The target is an Alba-like domain-containing DNA/RNA-binding protein from Dictyostelia: MKMSNTNNNSADVTVINNTKKIKISSDVSKSLFYFSDLTARFLESEEFVDISGLGKAVSKVITTIDHLSSKNVVNVVKVHTGINSNVELVVRVSKGSGHSEYLKSMEERKSRNPTTNE

The starting binder is a 122-residue nanobody: QVQLVESGGGLVQAGGSLRLSCAASGRTFSLAIVGWFRQAPGKERDIVAAIFWSGGSTYYADSVKGRFTISRDNAKNTVYLQMNSLKPEDTAVYYCNAIAQDPSGTVYWASWGQGTQVTVSS

Structure prediction before any mutation:
Amino acid sequence: MKMSNTNNNSADVTVINNTKKIKISSDVSKSLFYFSDLTARFLESEEFVDISGLGKAVSKVITTIDHLSSKNVVNVVKVHTGINSNVELVVRVSKGSGHSEYLKSMEERKSRNPTTNE
Amino acid sequence: QVQLVESGGGLVQAGGSLRLSCAASGRTFSLAIVGWFRQAPGKERDIVAAIFWSGGSTYYADSVKGRFTISRDNAKNTVYLQMNSLKPEDTAVYYCNAIAQDPSGTVYWASWGQGTQVTVSS
């Protein structure tokens, strides 16, 4: 896999071989809701989105997936786990039946509270 | 910390079925994701199915979709793999593993168990 030299403006997002990948780092303070909304937005234009994390970040990958799955926003289409010493999780998701409703809810929240940027 | 014990393997004819069990025990923990993996001789250990504990979402490898079903029993901290329409290429040692969480919120991998042998004869 070849890393793109494109700077995506976010420490949580990396473009690798033109694939949207949300990498949750262990020092990121953003909530699962930030990553959930970001995932839903990427699925507007991408067939698949990968959400990944190492070490302590893995718990946020899991809670993000659980949140989205509970609302049928995503389907889990692939899971990769590292077998090595570090805990690593990569989950590939696709659009679920609740995706459109989730996006509508996102836009309604931003309309009511437009000063909240994240 | 968390102990996982696989059971339910055996010898079965092609086209048959088996149900594997993965029982979790140990000191204070909660499961986050449980996966079934398999390893044939000379091959790497590959994931075949997974279940996200809280939301119940499931994942299946392409080679087993429609034939295998992962499920859970929350009361027993047990995960099952129902394997139907078994083929000789399903022959492997099957392992379960889990990402668990302690009360402090720390996530970690359980230790691998000894696995359970599944042998599918033609």

The site on the target spans a helix, including Val58, Ser59, Ile62, Ile65, Asp66 and Ser69, and neighbouring strands and loops, including Val76 to Ile83, Val87, Leu89 and Val91. The nanobody meets it with all three CDR loops and part of its framework. Numbering is sequential along each chain, with no antibody scheme applied. Every structure and every effect on binding here is a computer's informed guess, and none has been measured.

What does I99F do in the binder's CDR3?

Prediction: It is predicted to be harmful. Ile99 rests against the target's Val58, whereas the Phe mutant has no reliable docked position. A rigid ring may fit less easily here, though no contacts are available to confirm that.

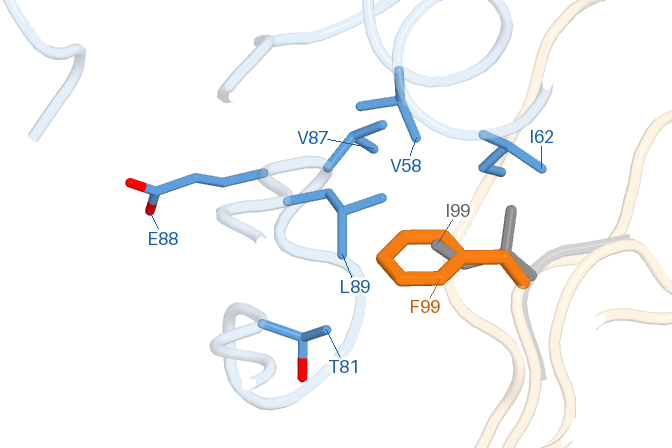
I99F near target Val58, Ile62 and Val87, with the old side chain gray, the new one orange and target residues blue. These views use one predicted model apiece and draw its polar contacts as dashes; the discussion ignores those that don't recur across predictions.

How about W109P, further along CDR3?

Prediction: This substitution is expected to be harmful. Trp109 lies against the target's Thr81 and Val87, and with Pro the complex cannot be placed with confidence. Losing the broad indole surface, or constraining the backbone, could be responsible.

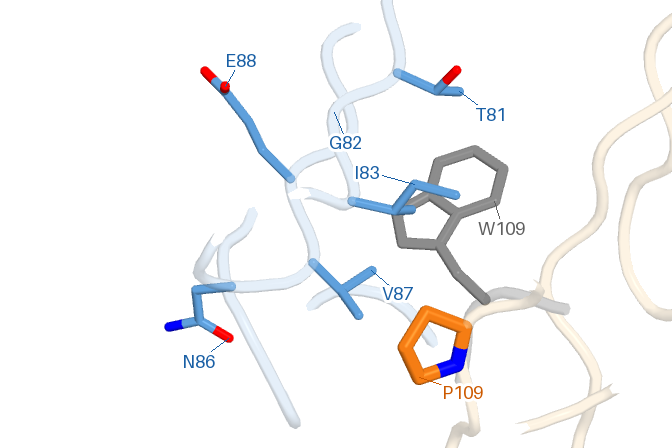
W109P beside target Thr81, Ile83 and Val87.

What happens with Y59I in CDR2?

Prediction: The modelled effect is harmful. Tyr59 stretches across the target's strand at Val77, Lys78 and Val79, while the mutant has no convincing binding position. Ile is probably too short to cover the same ground.

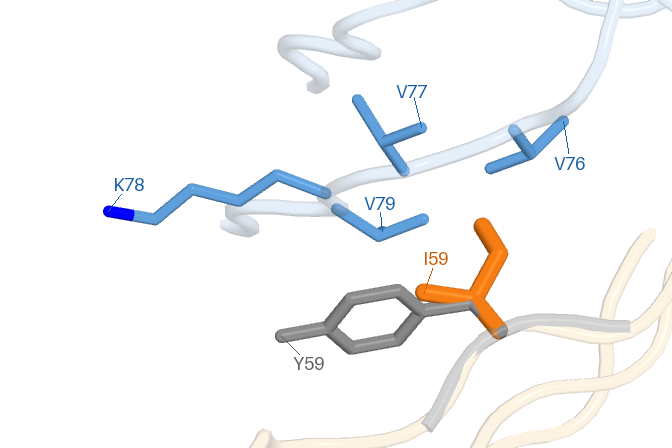
Y59I, laid onto the earlier design's pose, with target Val76 to Val79.

And V107P in CDR3?

Prediction: It is predicted to be helpful. Val107 touches the target's Val58 and Ser59, while Pro107 sits against its Gly55 and Lys56. Proline may steady the loop, although the shifted contacts alone do not explain the gain. This mutant becomes the best design so far.

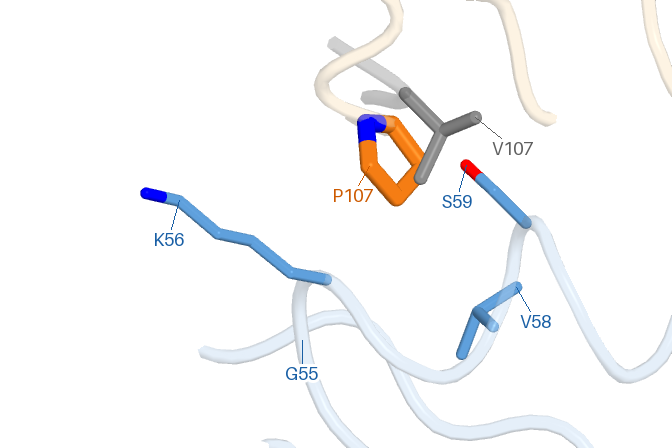
V107P with target Gly55, Lys56, Val58 and Ser59.

What does I99M do to that design?

Prediction: The computed effect is harmful. Ile99 now contacts the target's Val58 and Val87; Met keeps Val58 but trades Val87 for Ile62. Both side chains are hydrophobic, so the compact, branched shape of Ile may be what matters.

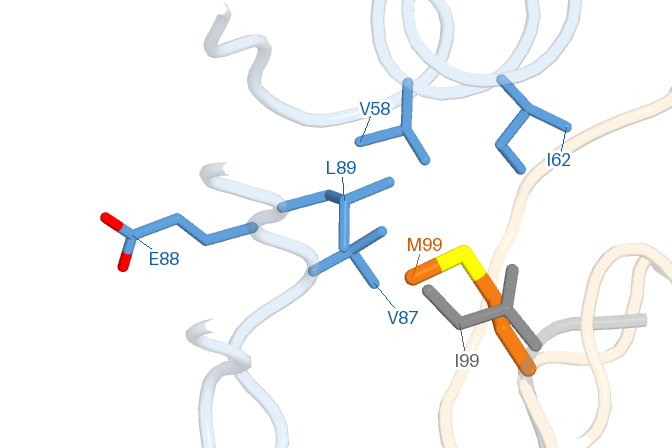
I99M among target Val58, Ile62 and Val87.

What about G55S in the binder's CDR2?

Prediction: This one is expected to be helpful. The binder's Gly55 only grazes the target's Asp66. Ser55 nestles against it and hydrogen bonds to it through both backbone and side chain, and the binder's Ser54 also comes into contact. A short hydroxyl side chain plausibly suits this carboxylate. G55S joins V107P in the best design so far.

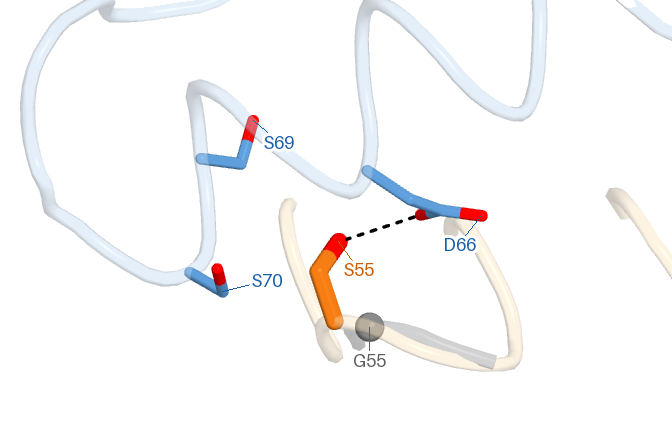
G55S with target Asp66, Ser69 and Ser70.

Next door, what is the effect of S54R?

Prediction: It is predicted to be harmless, with no real gain. Ser54 leans on the target's Asp66, while Arg hardly reaches it and forms no salt bridge despite the opposite charge. This contact seems dispensable, and Ser54 stays.

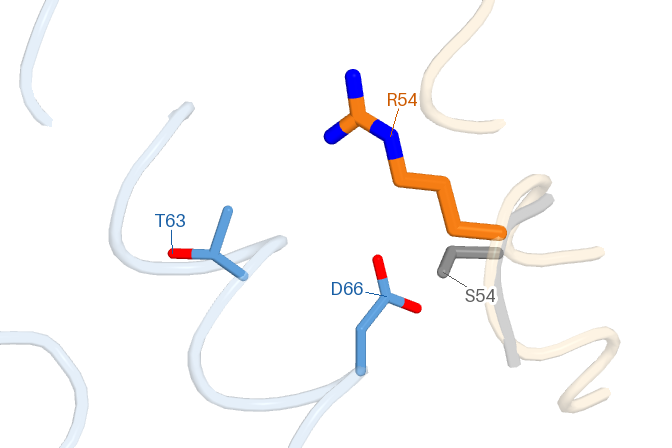
S54R near target Thr63 and Asp66.

How do A32P and I33L fare together in CDR1?

Prediction: The pair is modelled as helpful. Pro32 contacts the target's Ile62, just as Ala did. Ile33 only brushes that residue, whereas Leu33 settles against the target's Leu89. Better hydrophobic packing or a stiffer loop could explain the gain, but their shares cannot be separated. Both enter the best design so far.

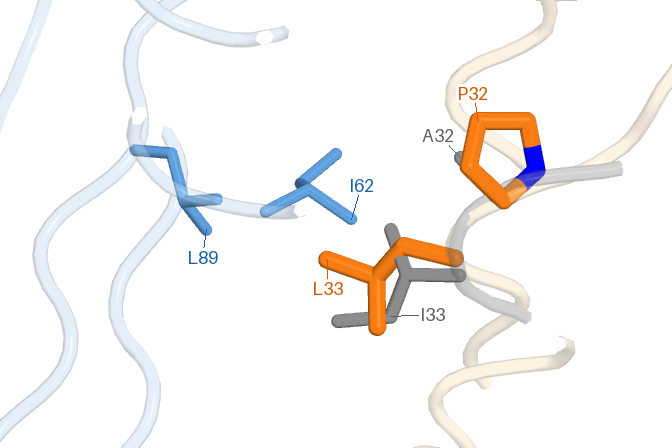
A32P and I33L with target Ile62 and Leu89.

Back in CDR3, what does P107G do?

Prediction: It is predicted to be very harmful. Pro107's contact with the target's Lys56 gives way to a backbone-to-backbone hydrogen bond with the target's Gly55. That bond presumably cannot repay the loss of a side chain and the added flexibility.

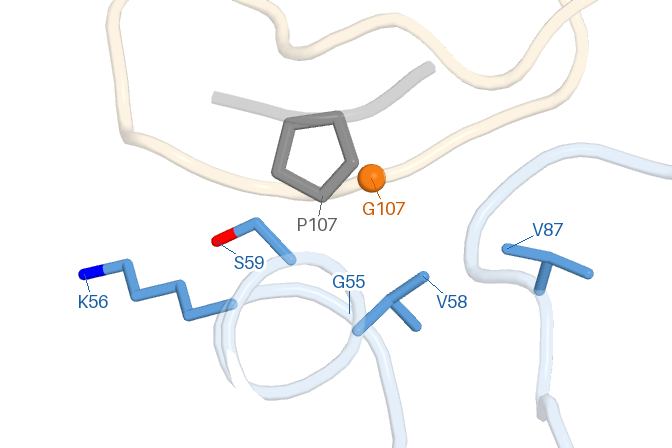
P107G with target Gly55, Lys56 and Ser59.

What happens with S55N in CDR2?

Prediction: A very harmful effect is expected. Ser55's pair of hydrogen bonds to the target's Asp66 is replaced by one to that residue's backbone, plus a contact with its Ser70. The binder's Tyr59 gains target Val76, but its Phe37 loses target Ile83 and its Ser54 loses Asp66. Polarity alone does not seem enough: the larger amide apparently changes how the loop sits.

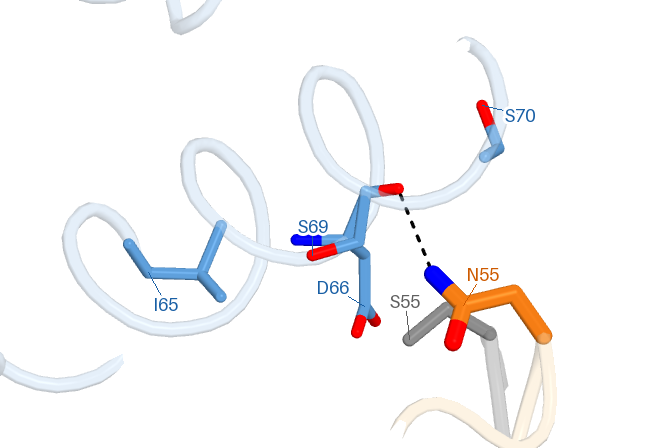
S55N with target Asp66, Ser69 and Ser70.

What about P107V, which restores the starting residue?

Prediction: The reversal is computed to be harmless. Val touches the target's Ser59 where Pro touches its Lys56. Proline's earlier advantage therefore seems to depend on the rest of the design, and either compact side chain now serves where Gly does not. Pro107 is kept.

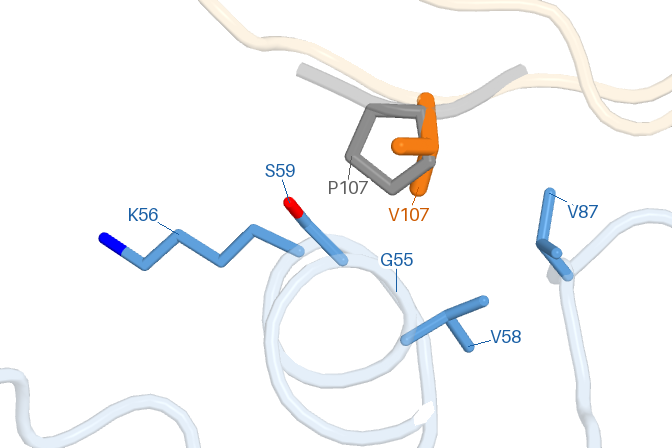
P107V with target Lys56, Val58 and Ser59.

What comes of combining F52N in CDR2 with Q101S in CDR3?

Prediction: Together they are predicted to be very harmful. Phe52 sits among the target's Ile62, Ile65, Val76, Val79 and Val91, and Gln101 hydrogen bonds to its Ser59. The mutant docks differently, with Asn52 skimming target Thr81 and Ile83 and Ser101 making no lasting contact. A polar amide is a poor match for that hydrophobic patch, but either substitution could contribute.

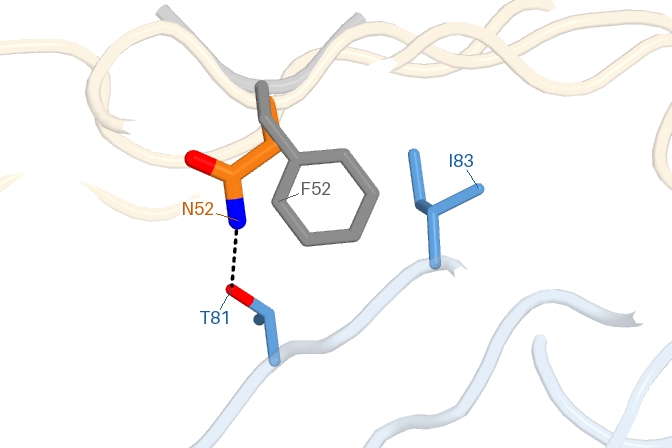
F52N, with the old binder laid onto the new pose, near target Thr81 and Ile83.

How does S55R fare in CDR2?

Prediction: The modelled effect is very harmful. Arg55 keeps the backbone hydrogen bond to the target's Asp66 and reaches its Ser70, but serine's side-chain bond is gone. The binder's Phe52 loses target Val76 and Val91, and its Ser54 loses Asp66, while its Tyr59 picks up Val76. As with Asn, extra length seems to unsettle the fit, and a positive charge does not compensate.

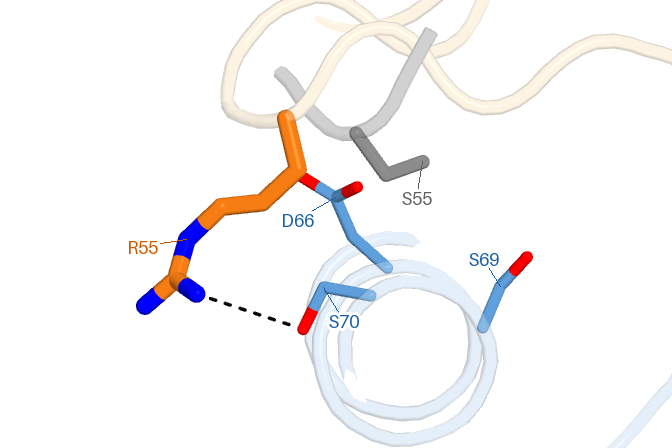
S55R with target Asp66, Ser69 and Ser70.

What does F52I do by itself?

Prediction: It is expected to be very harmful. Of the hydrophobic target residues around Phe52, Ile retains only Ile65. The binder's Ser57 gains a hydrogen bond to target Ser69, but its Trp109 loses target Ile83. This patch appears to need the size and shape of the ring as well as its hydrophobicity.

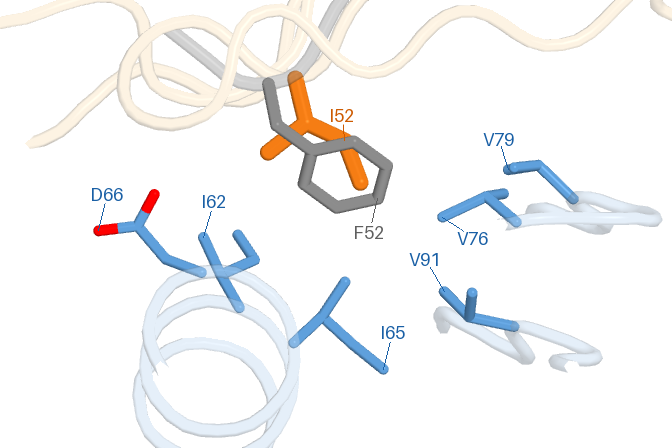
F52I among target Ile62, Ile65, Val76, Val79 and Val91.

What if S55R is paired with Y108L in CDR3?

Prediction: The combination is predicted to be very harmful. Arg55 touches the target's Asp66 and Ser70 without either of serine's hydrogen bonds. Again the binder's Ser54 loses Asp66 and its Tyr59 gains target Val76. Tyr108 and Leu108 both merely graze the target's Val87. Since S55R alone fares similarly, it is the likely cause.

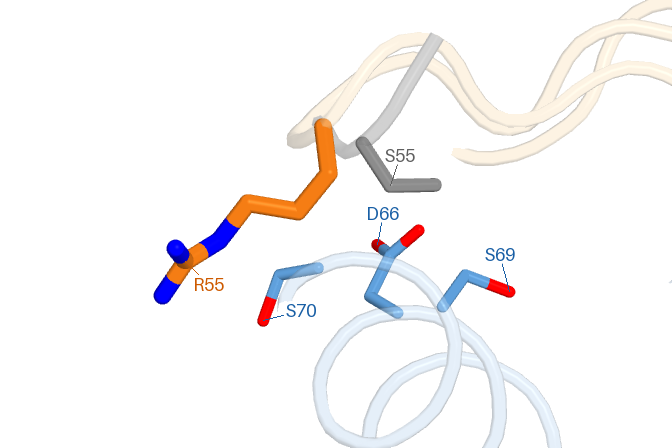
S55R, from the mutant that also carries Y108L, with target Asp66, Ser69 and Ser70.

And if S55R is paired with I99F?

Prediction: This pairing is computed to be very harmful. Arg55 loses serine's hydrogen bonds and scarcely meets the target's Asp66 and Ser70. Phe99 keeps isoleucine's contacts with target Val58 and Ile62 but swaps Val87 for Ser59. The binder's Leu33 gains target Ile62, while its Phe37, Phe52 and Ser54 lose target Ile83, Val91 and Asp66, respectively. Each substitution is unfavourable alone, so both may contribute.

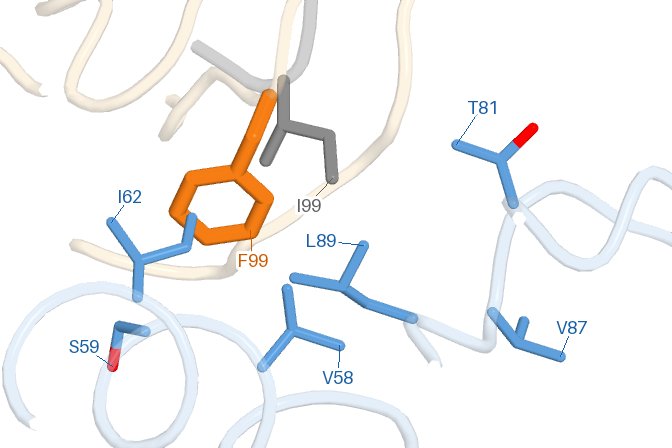
I99F, from the mutant that also carries S55R, with target Val58, Ser59, Ile62 and Val87.

The best design overall carries A32P, I33L, G55S and V107P, with a confidently modelled interface and a large predicted improvement over the start: QVQLVESGGGLVQAGGSLRLSCAASGRTFSLPLVGWFRQAPGKERDIVAAIFWSSGSTYYADSVKGRFTISRDNAKNTVYLQMNSLKPEDTAVYYCNAIAQDPSGTPYWASWGQGTQVTVSS

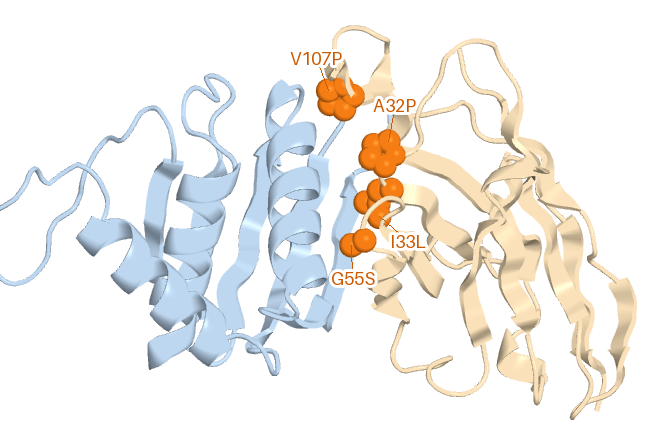
The final complex, with the target pale blue, the binder pale orange and side chains that differ from the start as orange spheres.

So what does this target want? The predictions favor broad hydrophobic coverage with a precise polar contact at its edge. In the binder, that means the ring of Phe52 between the target's helix and strands, Tyr59 along target Val77 to Val79, Trp109 over target Thr81, Ile83 and Val87, and branched Ile99 among target Val58, Ile62 and Val87. The polar contact comes from a small Ser55 hydrogen bonding to the target's Asp66.

Around that core, the predictions favor Pro32 and Leu33 as a pair, against target Ile62 and Leu89, and a compact Pro or Val at binder position 107, while position 54 tolerates Arg. They argue against shrinking the aromatics at 52, 59 and 109, using Met or Phe at 99, lengthening Ser55 to Asn or Arg, or leaving only Gly at 107.